# Side-chain swaps in a minibinder against MsrB

The starting design was a 92-residue minibinder modelled against the peptide methionine sulfoxide reductase MsrB of Synechococcus sp. All structures and binding outcomes described here were computed, and none was measured.

Target sequence: MDRTIDDPVEASENDWRSKLTPEQFRITREGGTERAFTGAYWNHKGDGMYRCICCGAELFRSDRKFDSGTGWPSFWEGVNPEAIRTIQDVSHGMVRTEIRCAKCDSHLGHVFQDSPTPTGLRYCVNSASLDFKDKT

Starting design: GIKYSIPIKLPLEEDEDDAEKVLVYKDEKDEWFLNPKGEFYVKMDIEDMLKKAYNNYKYLSENSPNSSLYRKMAEYVKEALEEFREFKKEVQ

This is the structural model for those sequences.
């Protein structure tokens, strides 16, 4: 009998594992990264909303998406300032800024200051962290 | 069908300082493809992709605390671009 019912972190992770594909779980809950050019959205041009695959929160609008040449979906702005959390990531001898869904803590990818975009930012996001909903 | 192909080295994993050999090929209809994984093929403008990737990694190499990593990635992409341009001339 599982007596950790009041441990929302452990219960949530088991629940996510049952609802997500193994790749989605590895990326969103374990912090993995999809291989370049293999995801659903790196060259996707649809007009609509990119939502968190885990919790459905709106994260990025299609009119903020651009082609970075890296093989991952890239955005220059989140849907609003409260949707995306940032965390300093010093793992693997690198200094990067991790981005997560503010609502459910899903790993999304990283944000960089390396593009001539209106914000100067490039949110480099795993397709497996996203669920696109067409405007219509 | 593949008509012509060449391996190039690309950084396909964001947190590694190495590049992998991937296949670029031209089919019988003169369209270009990248093979980033297994039997998965992606149609694209290869030269445009390499230019964008080079500019991305070069900018990071100049502006990021991880500059040595990104310089190495930029060098791989620059070499891949040069090799692709030579290959493209040979198969035109």
């Amino acid at each position: 009998m599982d007596r950790t019912i009041d441990d929302p972190v452990e219960a949530s992770e088991n629940d996510w594992r049952s609802k997500l594909t193994p790749e989605q779980f590895r990326i969103t809950r374990e912090g993995g990264t999809e291989r370049a050019f293999t995801g659903a959205y790196w060259n996707h041009k649809g007009d609509g909303m990119y939502r968190c695959i885990c919790c459905g929160a709106e994260l990025f609008r299609s009119d903020r998406k651009f082609d970075s040449g890296t093989g991952w979906p890239s955005f220059w702005e989140g849907v609003n300032p409260e949707a995306i959390r940032t965390i300093q990531d010093v793992s693997h001898g690198m200094v990067r800024t991790e981005i997560r869904c503010a609502k459910c803590d899903s790993h999304l990818g990283h944000v960089f200051q390396d593009s001539p975009t209106p914000t100067g930012l490039r949110y480099c996001v795993n397709s497996a962290s996203l669920d696109f909903k067409d405007k219509t | 069908g593949i008509k012509y192909s060449i391996p190039i080295k690309l950084p396909l994993e964001e947190d590694e300082d190495d590049a992998e050999k991937v296949l670029v090929y031209k089919d019988e209809k003169d369209e270009w493809f990248l093979n980033p994984k297994g039997e998965f093929y992606v149609k694209m403008d290869i030269e445009d992709m390499l230019k964008k990737a080079y500019n991305n990694y070069k900018y990071l190499s100049e502006n990021s605390p991880n500059s040595s990593l990104y310089r190495k990635m930029a060098e791989y992409v620059k070499e891949a671009l040069e090799e692709f341009r030579e290959f493209k001339k040979e198969v035109q």

The binder's strands and adjoining loops gathered around target Arg35, Phe37, Thr38 and Trp42, while binder Leu12 formed a backbone hydrogen bond with target Ala36 and binder Glu14 paired with target Arg96. The first helix ran past target Asp67, Gly69, Thr70 and Arg122 toward Phe112. The following loop and second helix met target Met94 and Val95. This served as the first working design, the reference against which a mutant was compared.

## 1. Arginine at position 40

With arginine in place of Phe40, on the binder's fourth strand, the mutant scored about level with the working design and was not kept. The phenyl ring had rested against target Thr38, whereas arginine found no lasting partner. Contacts shifted elsewhere too, but the ring appeared to contribute little.

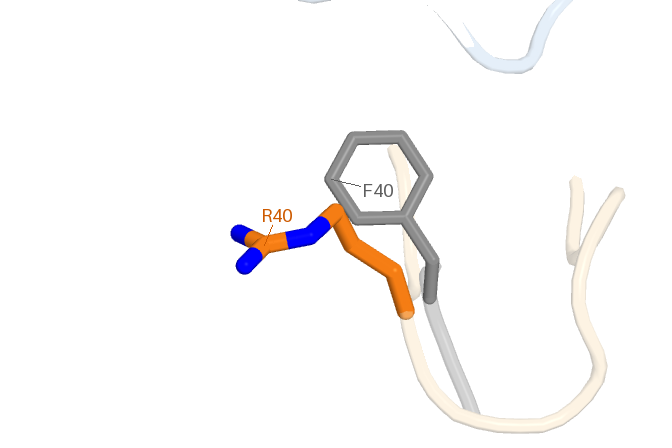
Arginine in place of Phe40, with the old binder overlaid on the new pose; old side chains are gray, new ones orange and target residues blue, though none is near enough to appear here. These views use one predicted model apiece and draw its polar contacts as dashes; some don't hold up in repeat predictions, and the text doesn't count them.

## 2. Tyrosine at position 15

Tyrosine in place of binder Asp15 was computed to be strongly unfavorable. This loop aspartate had only grazed target His92, Met94 and Arg96, yet the mutant could not be placed reliably. A small acid probably suited the neighborhood of Arg96 better than a bulky neutral ring.

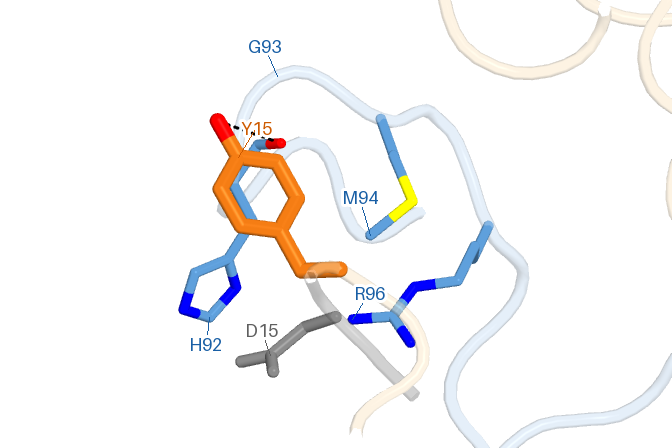
Tyrosine in place of Asp15, with target His92, Gly93, Met94 and Arg96.

## 3. Aspartate at 13 and valine at 36

A mutant carrying aspartate in place of Glu13 and valine in place of Pro36 scored above the working design and replaced it. Loop residue 13 gave up its salt bridge to target Arg35 and merely brushed Trp72. On the third strand, valine made only light contact, where proline had packed against target Phe37 and Thr38 and formed a backbone hydrogen bond to Arg35.

Meanwhile, binder Glu14 gained a hydrogen bond to target His110, and binder Asp15 a salt bridge to target Arg96. These gains may have outweighed the losses, although this comparison could not separate the two swaps.

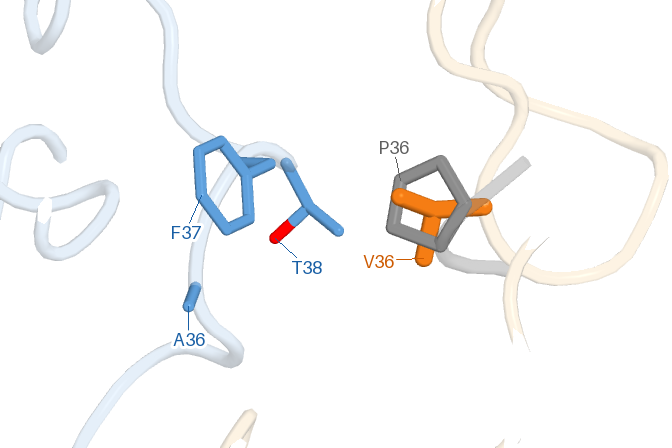
Valine in place of Pro36, with target Ala36, Phe37 and Thr38.

## 4. Aspartate at position 56

Aspartate in place of Asn56, in the binder's first helix, scored far below the working design. Asparagine had lain against target Thr70 and hydrogen-bonded to Arg122, but the mutant had no dependable binding arrangement. Despite the nearby arginine, the site seemed to prefer a neutral amide, perhaps because burying a charge is costly.

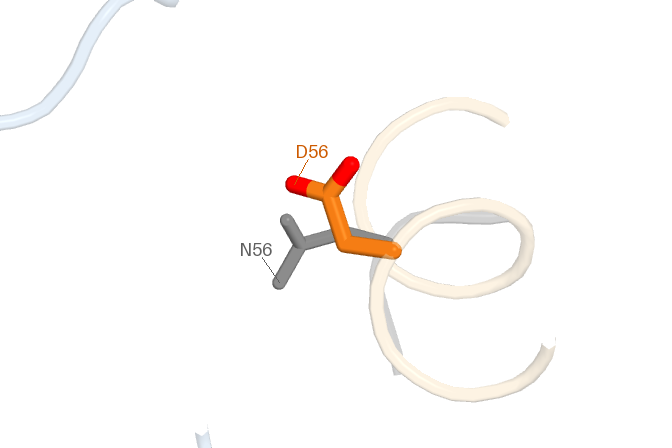
Aspartate in place of Asn56, with the old binder overlaid on the new pose and no target residue near enough to draw.

## 5. Lysine at 40 and phenylalanine at 57

Together, lysine in place of Phe40 and phenylalanine in place of Tyr57 were computed to be highly unfavorable. Binder residue 40 lost its hold on target Thr38, and residue 57, in the first helix, came away from Thr70. Binder Glu14 also lost contact with target Thr33 and its hydrogen bond to His110. Either swap might have been responsible.

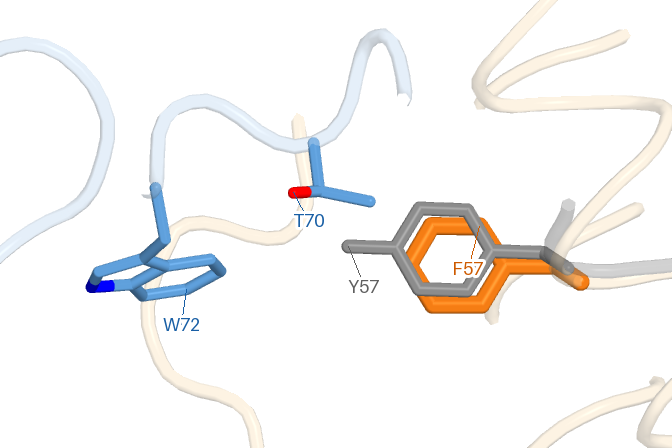
Phenylalanine in place of Tyr57, with target Thr70 and Trp72.

## 6. Asparagine at position 52

The mutant with asparagine in place of Lys52 scored below the working design. From the first helix, lysine had packed against target Asp67 and formed a salt bridge with it. The shorter, neutral asparagine only skimmed that target loop, suggesting that reach, charge or both mattered.

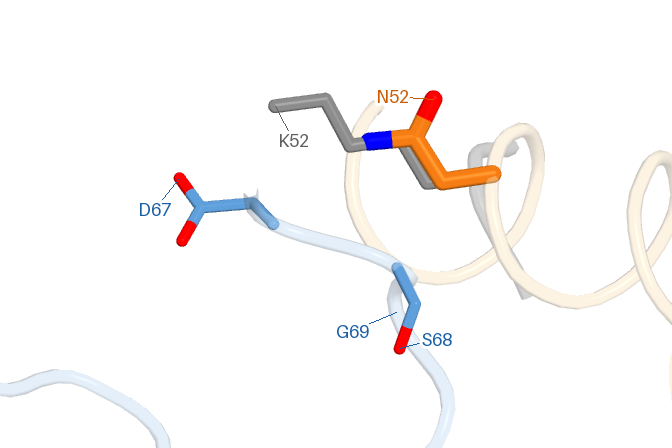
Asparagine in place of Lys52, with target Asp67, Ser68 and Gly69.

## 7. Glutamine at position 52

Glutamine in place of binder Lys52 was also computed to be unfavorable. Although longer than asparagine, it hardly met target Asp67 and could not replace the salt bridge. The two amides together pointed to a need for positive charge, though both were also shorter than lysine.

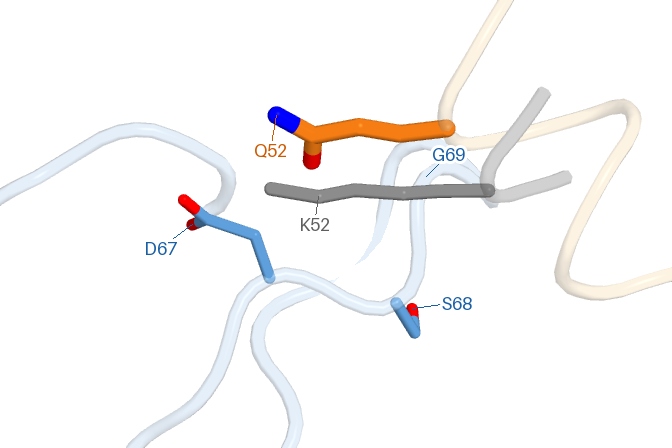
Glutamine in place of Lys52, with target Asp67, Ser68 and Gly69.

## 8. Lysine at position 40

On its own, lysine in place of binder Phe40 scored much the same as the working design and was not adopted. Packing against target Thr38 gave way to a glancing contact with Phe37. This tolerance implicated phenylalanine at 57 in the fifth mutant, alone or in combination, and suggested that the tyrosine hydroxyl mattered.

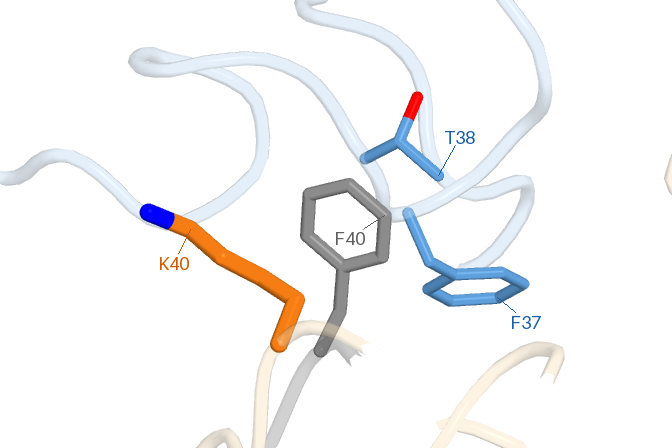
Lysine in place of Phe40, with target Phe37 and Thr38.

## 9. Methionine at position 66

Methionine in place of Asn66, in the loop between the binder's helices, scored far below the working design. It lay against target Met94, Val95 and Arg96, but lacked asparagine's hydrogen bond to the Val95 backbone. Binder Leu60 also left target Phe112. Broader packing apparently did not compensate for a directional polar contact.

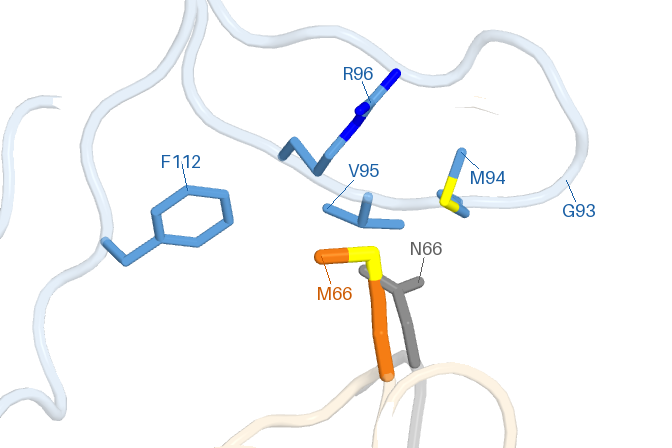
Methionine in place of Asn66, with target Met94, Val95, Arg96 and Phe112.

## 10. Aspartate at position 37

Aspartate in place of binder Lys37 was computed to be favorable and entered the working design. The loop lysine had held its positive charge close to target Arg35, whereas aspartate formed a salt bridge there. Turning repulsion into attraction was the likely benefit, and binder Val36 also settled against target Phe37.

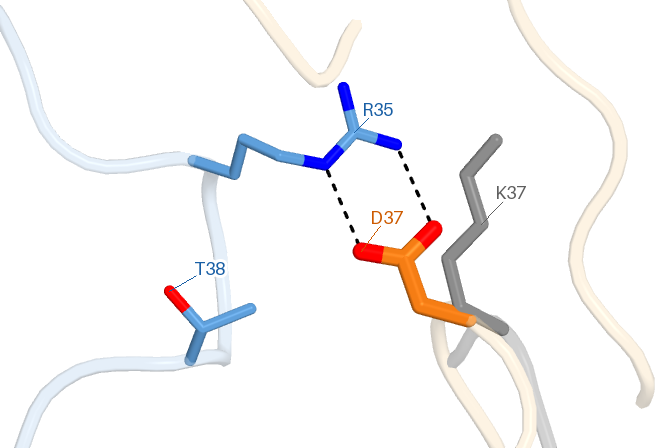
Aspartate in place of Lys37, with target Arg35 and Thr38.

## 11. Isoleucine at position 65

With isoleucine in place of Pro65, the mutant scored far below the working design. Proline had rested on target Val95, while isoleucine kept no stable contact. Since both are nonpolar, proline's rigid ring may have been what held this loop in position.

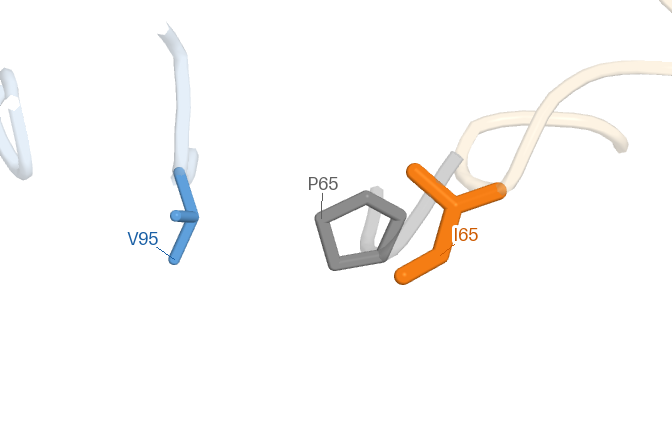
Isoleucine in place of Pro65, with target Val95.

## 12. Glutamate at position 37

Glutamate in place of binder Asp37 was computed to be unfavorable. The salt bridge to target Arg35 survived, but binder Leu10 and Val36 lost their packing against target Phe37. The extra methylene may have preserved the charge pair at the expense of the surrounding fit.

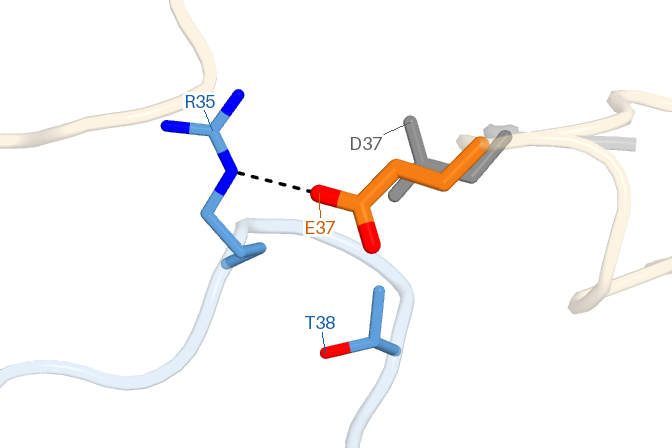
Glutamate in place of Asp37, with target Arg35 and Thr38.

## 13. Methionine at 56 and isoleucine at 65

Methionine in place of Asn56, combined with isoleucine in place of Pro65, scored far below the working design. The original binder residues had engaged target Thr70, Arg122 and Val95, and without them no reliable placement emerged. Methionine could not reproduce the amide's hydrogen bond, but its own cost remained unclear because the isoleucine swap alone had been strongly unfavorable.

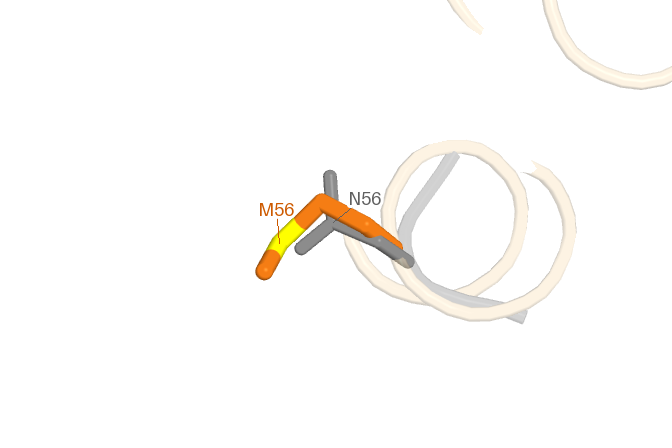
Methionine in place of Asn56, with the old binder overlaid on the new pose and no target residue within drawing range.

## 14. Leucine at position 44

Leucine in place of binder Met44 scored above the working design and was carried forward. Both loop side chains packed against target Trp42, so the contacts did not explain the gain. Conceivably, the less flexible leucine was easier to hold against the indole ring.

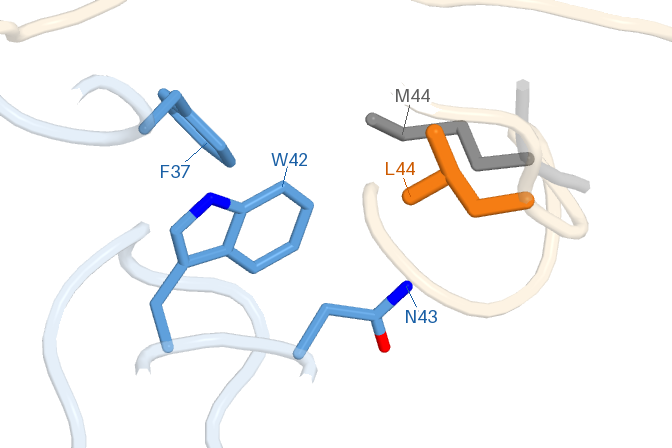
Leucine in place of Met44, with target Phe37, Trp42 and Asn43.

## 15. Glutamate at position 13

Restoring glutamate in place of binder Asp13 was computed to be strongly unfavorable. Aspartate had only brushed target Trp72, and glutamate regained the salt bridge to Arg35. However, binder Asp15 lost its bridge to target Arg96, and binder Val36 and Val42 lost their packing against target Phe37 and Trp42, respectively. In this background, the shorter acid seemed to help by leaving other contacts intact.

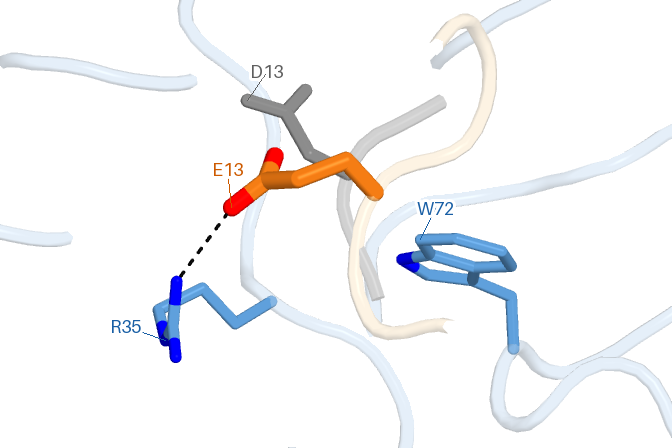
Glutamate in place of Asp13, with target Arg35 and Trp72.

## The final design and the target's preferences

The best design was the fourteenth mutant, which scored far above the start. It carried aspartate in place of Glu13, valine in place of Pro36, aspartate in place of Lys37 and leucine in place of Met44.

Final design: GIKYSIPIKLPLDEDEDDAEKVLVYKDEKDEWFLNVDGEFYVKLDIEDMLKKAYNNYKYLSENSPNSSLYRKMAEYVKEALEEFREFKKEVQ

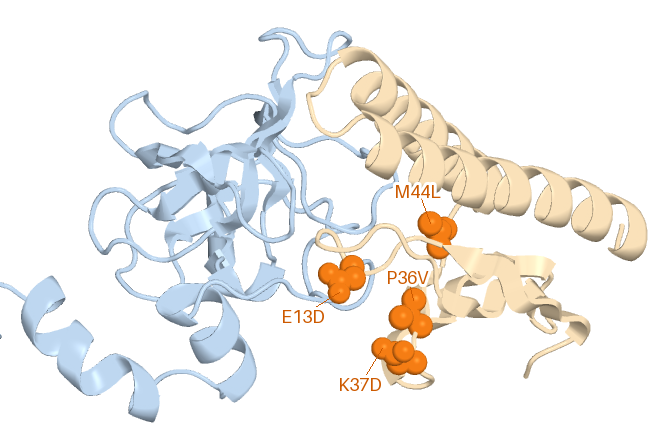
The final complex, with the target pale blue, the binder pale orange and the side chains that differ from the start as orange spheres.

The predictions favored acids facing the target's arginines, with binder Glu14 and Asp15 at Arg96, and binder Glu20 and Asp37 at Arg35. Aliphatic side chains covered the target's aromatics, with binder Leu10, Leu12, Leu34 and Val36 on Phe37, and binder Val42 and Leu44 on Trp42. Several of these positions were never varied.

Along the binder's first helix, the predictions favored lysine at 52 beside target Asp67, although the final model showed only packing there. They also favored a neutral amide at 56 for target Arg122 and, probably, tyrosine at 57 against Thr70. The following loop did best with proline at 65 and asparagine at 66, both engaging target Val95. Binder position 40 tolerated either arginine or lysine.

The computed outcomes argued against a bulky ring at binder position 15, a positive charge at 37, an acid at 56, and trading a hydrogen bond or a rigid proline for nonpolar bulk. At 13 and 37 they favored aspartate over glutamate, even though the longer acid formed a salt bridge at both.